Replacements on a minibinder against a TetR family transcriptional regulator

The target is a TetR family transcriptional regulator, shown here as what may be one domain of it: MAIKEAVRTGGRSARVQESIHRAVRDLLLEHDRSAISVPMIAAQAGVTPSTIYRRWGDLTTLLADAALERLRPEAPMDHGSLRQDLLSWSEMYLDEMSSAPGRALMRDVAASTAGCVGKCAAMVREQLQTIIDRAAERGELAPTADDMIDAIVGPMIYRILYAESPPALDRVQQWVDRCLG

The first template, the 67-residue binder that the rounds start from: MRRRSRSERIAIARRLLRRLEASERYSRRFLEAIRNGDLEEVRHYAYYILYYGPDDPEFHELVREIR

Co-folded model of the target and the binder:
């Protein structure tokens, strides 16, 4: 379930990461994000700045990593049908990613130097796979997660970031219907 | 005390969420957490804006008031 590879190294390394992520959260409650620095986070977490630089490289990557861990999506809604589950998920994803915070997260993840891109991709794939698995249990044939990403998520992200406006809901419905054929 | 009432905080939060262009689903959950007085849920949802929303002193003030 967890996207992060830290499962392999549990214990001390995971506790240090949690301590650093908690420091980020605590500082964000008290300071503008622009006023937060690596030295501040290190002091709050009881680590050296070099520990943070070695693990994340820069502040942007640390913030993206902490945000992805904190903002894990809920399981997809189960409507009892492949089409409704995929449509409901696609509408939720559009709502969240087309928001100003969602667009900012996508930009920061793309600029990061750690495995944040892989974490984002894995989160999407995991949610789609849940929908696929439920469909299979009901005896429905579903496309692969890659097919859904290619047909729905890719065009959606392109329009959110590069078009004059995000896609309309009826266009997203068309993508879902074409994907499911 | 100078603290705002719960309904005043909800009205301010609704305006700020529109200004910050937060998602509809997120906004609904954040407002419900405030309405219920659930401090941990308010902080939980506030982090989305605090991590990736634009810096907004009024939003920070609201979150600090609720703590």
């Amino acid at each position: 379930m967890a996207i992060k590879e830290a499962v392999r190294t549990g214990g001390r390394s995971a506790r240090v990461q949690e301590s650093i992520h908690r420091a980020v959260r605590d500082l964000l409650l008290e300071h503008d994000r622009s006023a937060i620095s690596v030295p501040m986070i290190a002091a709050q977490a009881g680590v050296t700045p070099s520990t943070i630089y070695r693990r994340w490289g820069d502040l942007t990557t640390l913030l993206a990593d902490a945000a992805l861990e904190r903002l894990r999506p809920e399981a997809p809604m189960d409507h009892g049908s492949l089409r409704q589950d995929l449509l409901s998920w696609s509408e939720m994803y559009l709502d969240e990613m087309s928001s100003a915070p969602g667009r900012a997260l996508m930009r920061d993840v793309a600029a990061s130097t750690a495995g944040c891109v892989g974490k984002c991709a894995a989160m999407v794939r995991e949610q789609l796979q849940t929908i696929i698995d439920r469909a299979a249990e009901r005896g429905e044939l579903a496309p692969t997660a890659d097919d859904m990403i290619d047909a729905i998520v890719g065009p959606m992200i392109y329009r959110i970031l590069y078009a004059e406006s995000p896609p309309a809901l009826d266009r997203v419905q068309q993508w879902v219907d074409r994907c499911l054929g | 005390m100078r603290r705002r009432s719960r309904s005043e905080r909800i009205a301010i939060a609704r305006r700020l969420l529109r200004r910050l262009e937060a998602s509809e689903r997120y906004s609904r959950r954040f407002l419900e957490a405030i309405r219920n007085g659930d401090l941990e849920e308010v902080r939980h949802y506030a982090y989305y804006i605090l991590y990736y929303g634009p810096d907004d002193p009024e939003f920070h003030e609201l979150v600090r008031e609720i703590r």

Nothing here is measured: structures and effects on binding alike are computed, each effect judged from how a structure prediction model scores the interface.

Q: Round 1 makes two replacements in the binder, E to G at position 21 and R to H at position 25. E21, in a loop, pairs its charge with the target's R103 and shares a backbone hydrogen bond with A100. R25, on helix 2, forms a salt bridge with the target's E74 and packs against M92. Could you say whether the binder now attaches better than before?

A: Yes, it is predicted to attach better, and both replacements enter the template. G21 keeps the backbone bond to A100 but loses the salt bridge. H25 still meets E74, through a hydrogen bond, and still packs on M92. These contacts alone don't explain the gain.

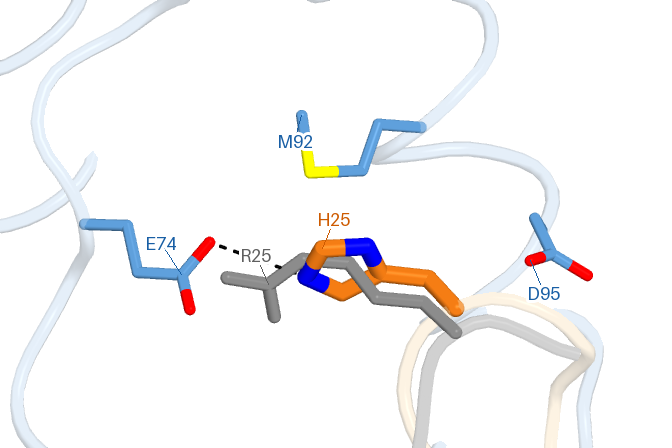
R to H at position 25, with the old side chain in gray, the new one in orange and the target's E74, M92 and D95 in blue. Each close-up shows one of several predicted models, with close polar atoms joined by dashes; only those that persist from model to model count as bonds in the text.

Q: Round 2 tries R to L at position 29, E to D at 41, Y to W at 47 and D to E at 55. R29 and E41 hold salt bridges to the target's E74 and R72. Y47, on helix 3, packs on R25, L29 and R70, while D55 hydrogen-bonds around R33 and S34. Does this variant bind less well than the template?

A: No, it is predicted to bind about as well, and the template stays. L29 and D41 lose their contacts, E55 gains a salt bridge with R33, and W47 spreads over R25, L28, A66, A67 and R70. Gains and losses may simply offset each other.

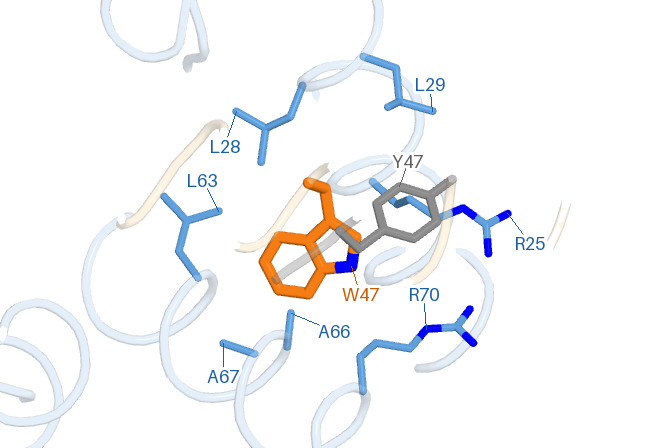
Y to W at position 47, beside the target's L28, A66, A67 and R70.

Q: Round 3 combines E to D at position 24, E to S at 41, H to L at 44 and L to F at 50. E24's backbone bonds to the target's D95, E41 and H44 both engage R72, and L50 packs on L28. Does this undermine what the template already does well?

A: Yes, and badly, by prediction; the template stays. D24 keeps its backbone bond, S41 touches nothing steadily, L44 packs on R70, and F50 reaches both L28 and L29. One likely factor is that nonpolar L44 cannot hydrogen-bond to the target's arginines.

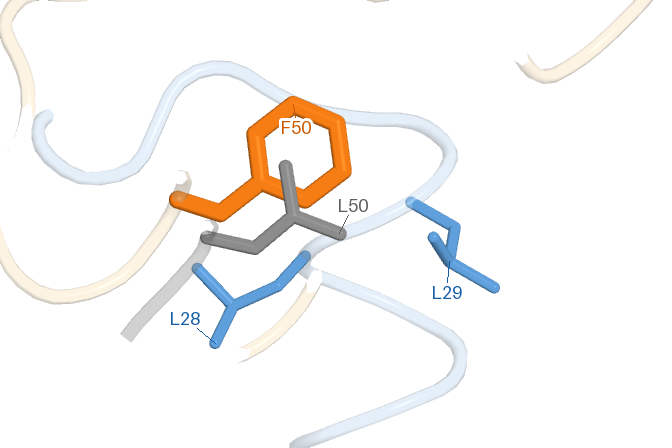
L to F at position 50, beside the target's L28 and L29.

Q: Round 4 brings E to R at position 24, H to D at 44, Y to A at 51 and R to K at 64. E24 and H44 are as before. Y51 packs on the target's V24, L28, A66 and A67, and its backbone bonds to R33. R64 sits at the edge, near L29 and E30. Does the binder attach better now?

A: Yes, the computed binding improves, and all four replacements join the template. R24 now packs on D95, D44 forms salt bridges with R25 and R70, A51 keeps only its backbone bond, and K64 changes little. D44's negative charge probably suits those two arginines, though the round doesn't isolate it.

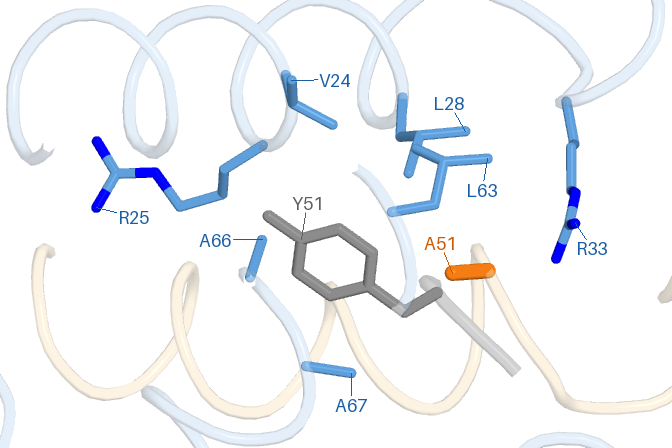
Y to A at position 51, beside the target's L28, R33, A66 and A67.

Q: Round 5 makes S to P at position 5, L to I at 20 and R to K at 43. S5 has no steady contact, L20 lies at the fringe by the target's A100 and P101, and R43 packs on R25 and L29. Is this variant a weaker binder than the template?

A: No, it is expected to bind just as well, so the template is unchanged. K43 packs on the same two residues, I20 stays near A100, and P5 touches nothing. K43 keeps R43's positive charge, which may be why so little shifts.

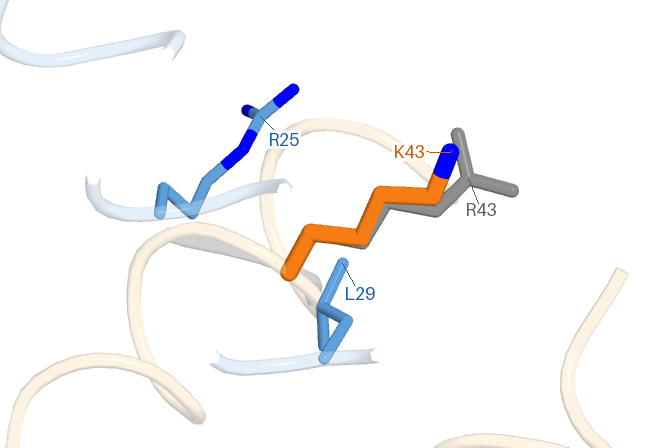
R to K at position 43, beside the target's R25 and L29.

Q: Round 6 replaces R with E at positions 24 and 29, and Y with R at 52. R24 lies against the target's D95, and R29 packs on M1. Y52, on helix 3, nestles among L63, A67, P101, A104, L105 and D108 and hydrogen-bonds to the backbone of A64. Does this undercut the template's strengths?

A: Yes, severely, according to the prediction, and the template holds. R52 keeps only A104 and L105, while E24 and E29 sit near the like charges of D95 and E74. A charged side chain probably fits poorly in Y52's largely nonpolar surroundings.

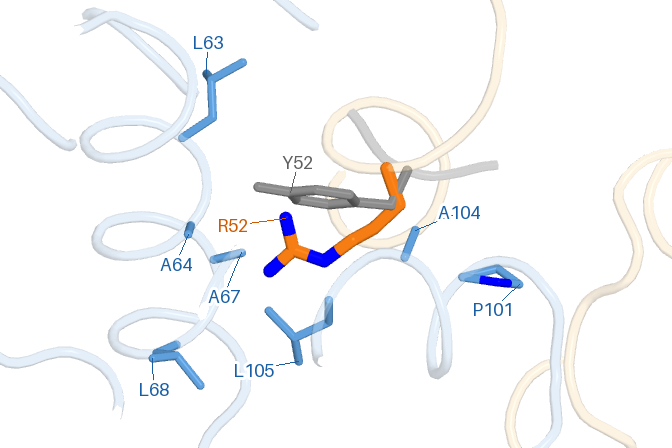
Y to R at position 52, beside the target's L63, A67, P101 and L105.

Q: Round 7 pairs R to Y at position 24 with L to A at 50. R24 is as described, and L50, on helix 3, packs on the target's L28 and L29. Does the binder attach better than before?

A: No, about as before, by prediction, so the template stays. Y24 keeps the backbone bond to D95, and A50 still packs on L28 but loses L29. That surviving contact may be enough at this spot.

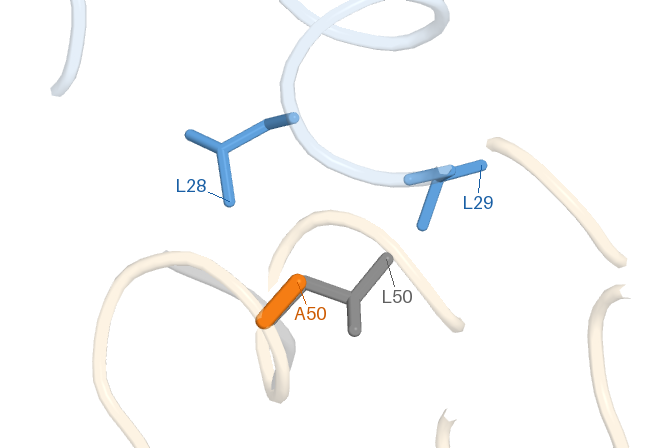
L to A at position 50, beside the target's L28 and L29.

Q: Round 8 makes R to W at position 43, Y to H at 48 and Y to F at 52. Y48 packs on the target's L71, E96, P101 and L105 and hydrogen-bonds to E96 and the backbone of G102. R43 and Y52 are as before. Does this variant bind less well than the template?

A: Yes, far less well in the prediction, and the template remains. W43 only grazes R25, and H48 keeps just P101 and L105. F52 still packs broadly, but without a hydroxyl it cannot hydrogen-bond to A64's backbone, a plausible part of the loss.

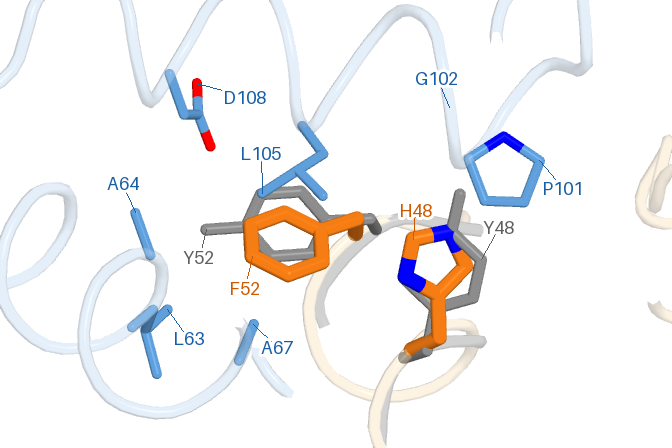
Y to H at position 48 and Y to F at position 52, beside the target's A64, P101, G102 and L105.

Q: Round 9 has Y to H at position 47 and I to A at 49. Y47 now packs on the target's V24, R25, L28, A66 and A67 and hydrogen-bonds to L63's backbone; I49 packs on P101. Is the template's good work undone?

A: Yes, largely, the prediction says, and the template is kept. H47 holds only R25 and R70, and A49 reaches nothing. The smaller, more polar H probably covers the nonpolar patch less well.

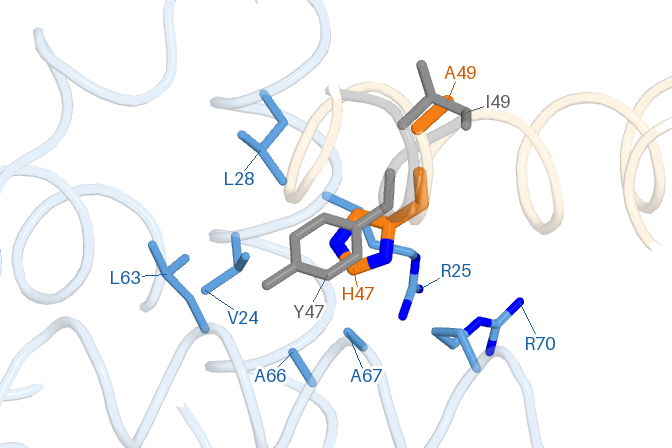
Y to H at position 47 and I to A at position 49, beside the target's V24, L28, A66 and R70.

Q: Round 10 groups R to F at position 24, D to N at 44, G to Y at 53 and V to F at 63. D44 has its salt bridges with the target's R25 and R70, G53 lies near P101, and V63 packs on L29. Does the binder hold on better?

A: No, it is predicted to attach far less well, and the template stays. F24 loses D95, N44 only packs on R70, Y53 gains A100 and P101, and F63 slips to the edge of L29. N has no charge to pair with the arginines, which may contribute.

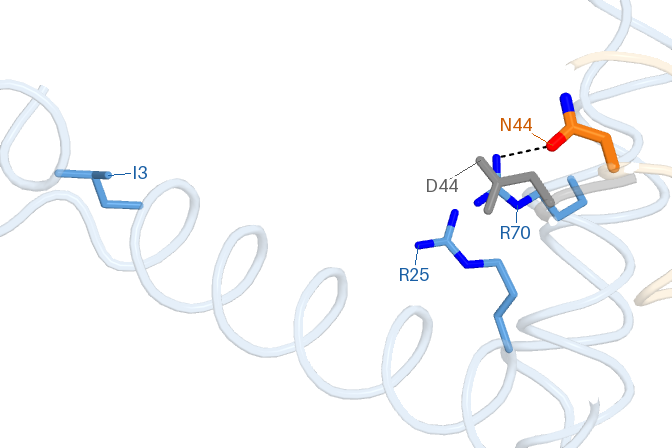
D to N at position 44, beside the target's R25 and R70.

Q: Round 11 takes R to L at position 29, E to F at 40 and Y to A at 52. E40 forms a salt bridge with the target's R25; R29 and Y52 are as before. Does this variant bind less well than the template?

A: Yes, less well, by prediction, so the template is unchanged. L29 lies loosely near E74, F40 touches nothing, and A52 keeps only P101. A is probably too small to fill the space Y52 occupies.

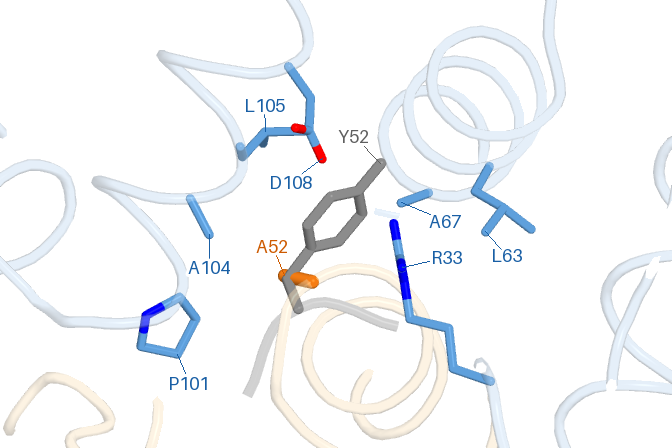
Y to A at position 52, beside the target's L63, A67, P101, L105 and D108.

Q: Round 12 makes H to R at position 25 and D to H at 44. H25 packs on the target's M92, with a backbone bond to D95; D44 is as before. Does this weaken what the template does well?

A: Yes, it is modelled as worse, and the template stands. R25 regains a salt bridge with E74, and H44 hydrogen-bonds to R70 and R72. Losing D44's negative charge beside the arginines may outweigh those contacts.

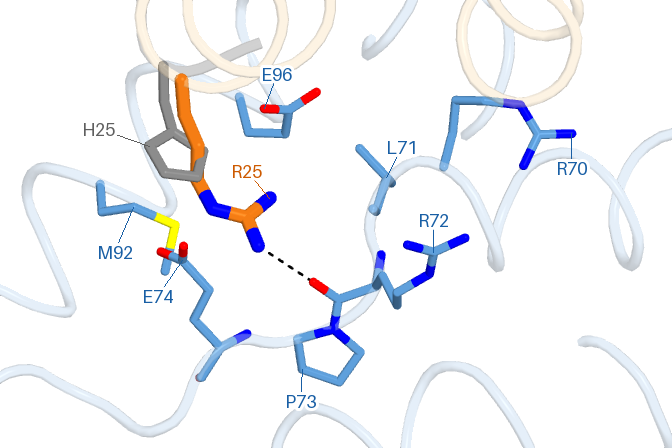
H to R at position 25, beside the target's R72, E74 and M92.

Q: Round 13 combines R to M at position 24, Y to L at 26, G to D at 53 and D to E at 55. Y26, on helix 2, only brushes the target's L71 and E96, and D55 sits near like-charged D32. The other two are as before. Does the binder attach better?

A: No, far less well, by prediction, and the template stays. The model cannot settle on a trustworthy placement, so there are no new contacts to read and no reason to offer.

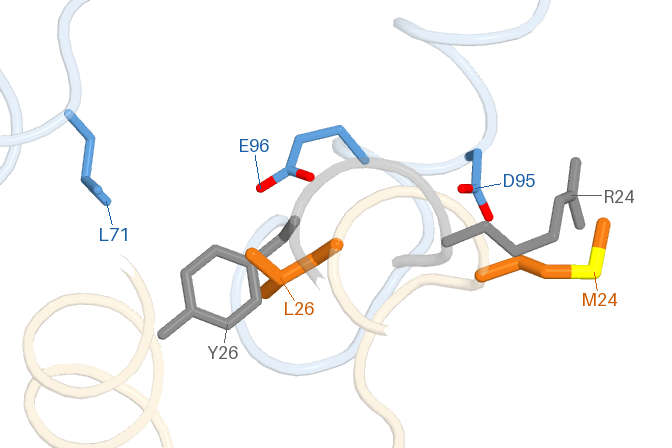
R to M at position 24 and Y to L at position 26, beside the target's L71, D95 and E96.

Q: Round 14 brings Y to D at position 26, R to N at 43 and Y to W at 47, all at residues already described. Is the result a weaker binder than the template?

A: No, it is predicted to bind better, and all three replacements are carried forward. D26 forms a salt bridge with R70, N43 packs on L29, and W47 covers R25, L28, L29, A66, A67 and R70. W's larger aromatic surface may help, but the round doesn't separate it from D26 or N43.

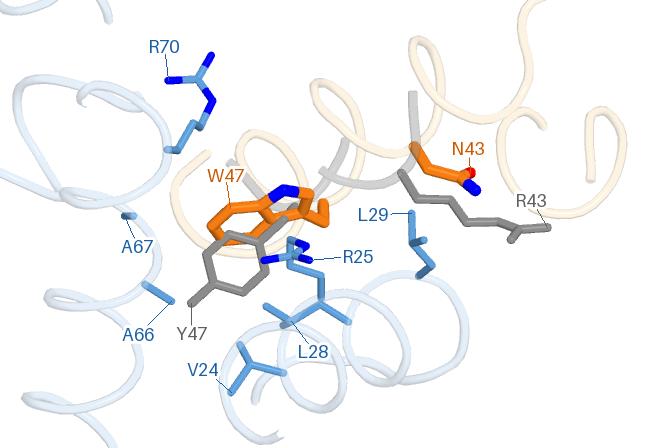
Y to W at position 47 and R to N at position 43, beside the target's L28, L29, A67 and R70.

Q: Round 15 tries L to M at position 20 and R to V at 24. L20 lies at the fringe by the target's A100 and P101, and R24 now offers D95 only a backbone bond. Does this undermine the template?

A: No, it keeps pace in the prediction, and the template stays. M20 sits where L20 did, and V24 keeps the backbone bond while packing on D95. That bond doesn't rely on R's side chain, which may explain the small effect.

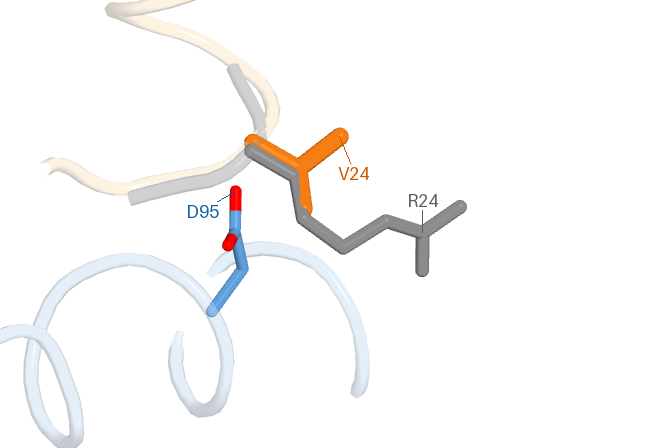
R to V at position 24, beside the target's D95.

The best design overall is the template from round 14, predicted to bind far better than the starting one: MRRRSRSERIAIARRLLRRLGASRHDSRRFLEAIRNGDLEEVNDYAWYILAYGPDDPEFHELVKEIR

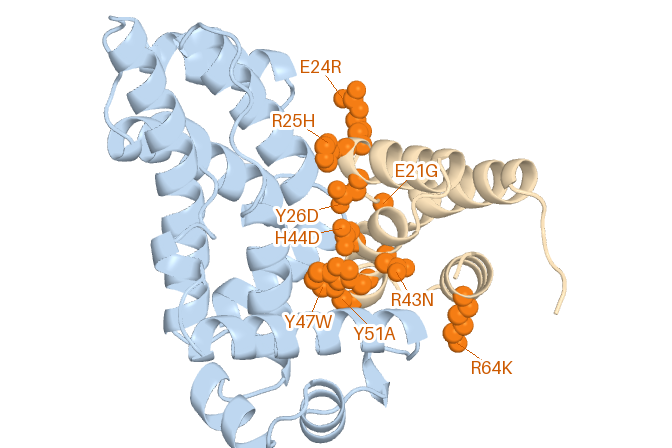
The whole final complex, with the target in pale blue, the binder in pale orange and the side chains that differ from the start as orange spheres.

What does this target want from a binder? The predictions favor a helix 3 that carries most of the interface. Position 52 wants Y, which both packs and hydrogen-bonds: R, F and A all fare worse there, though always in company. Position 47 wants a broad aromatic, Y or W, over the nonpolar patch around L28, A66 and A67; H comes with a large loss. Keeping Y at 48 also looks wise, on thinner evidence. Position 50 seems to tolerate L or A.

Near the target's R25 and R70, acidic side chains at 44 or 26 look useful, though neither is tested alone. At 25, H fares better than R in both rounds that compare them, despite R's salt bridge. At 24, R, Y and V all serve, but an acid beside D95 is best avoided.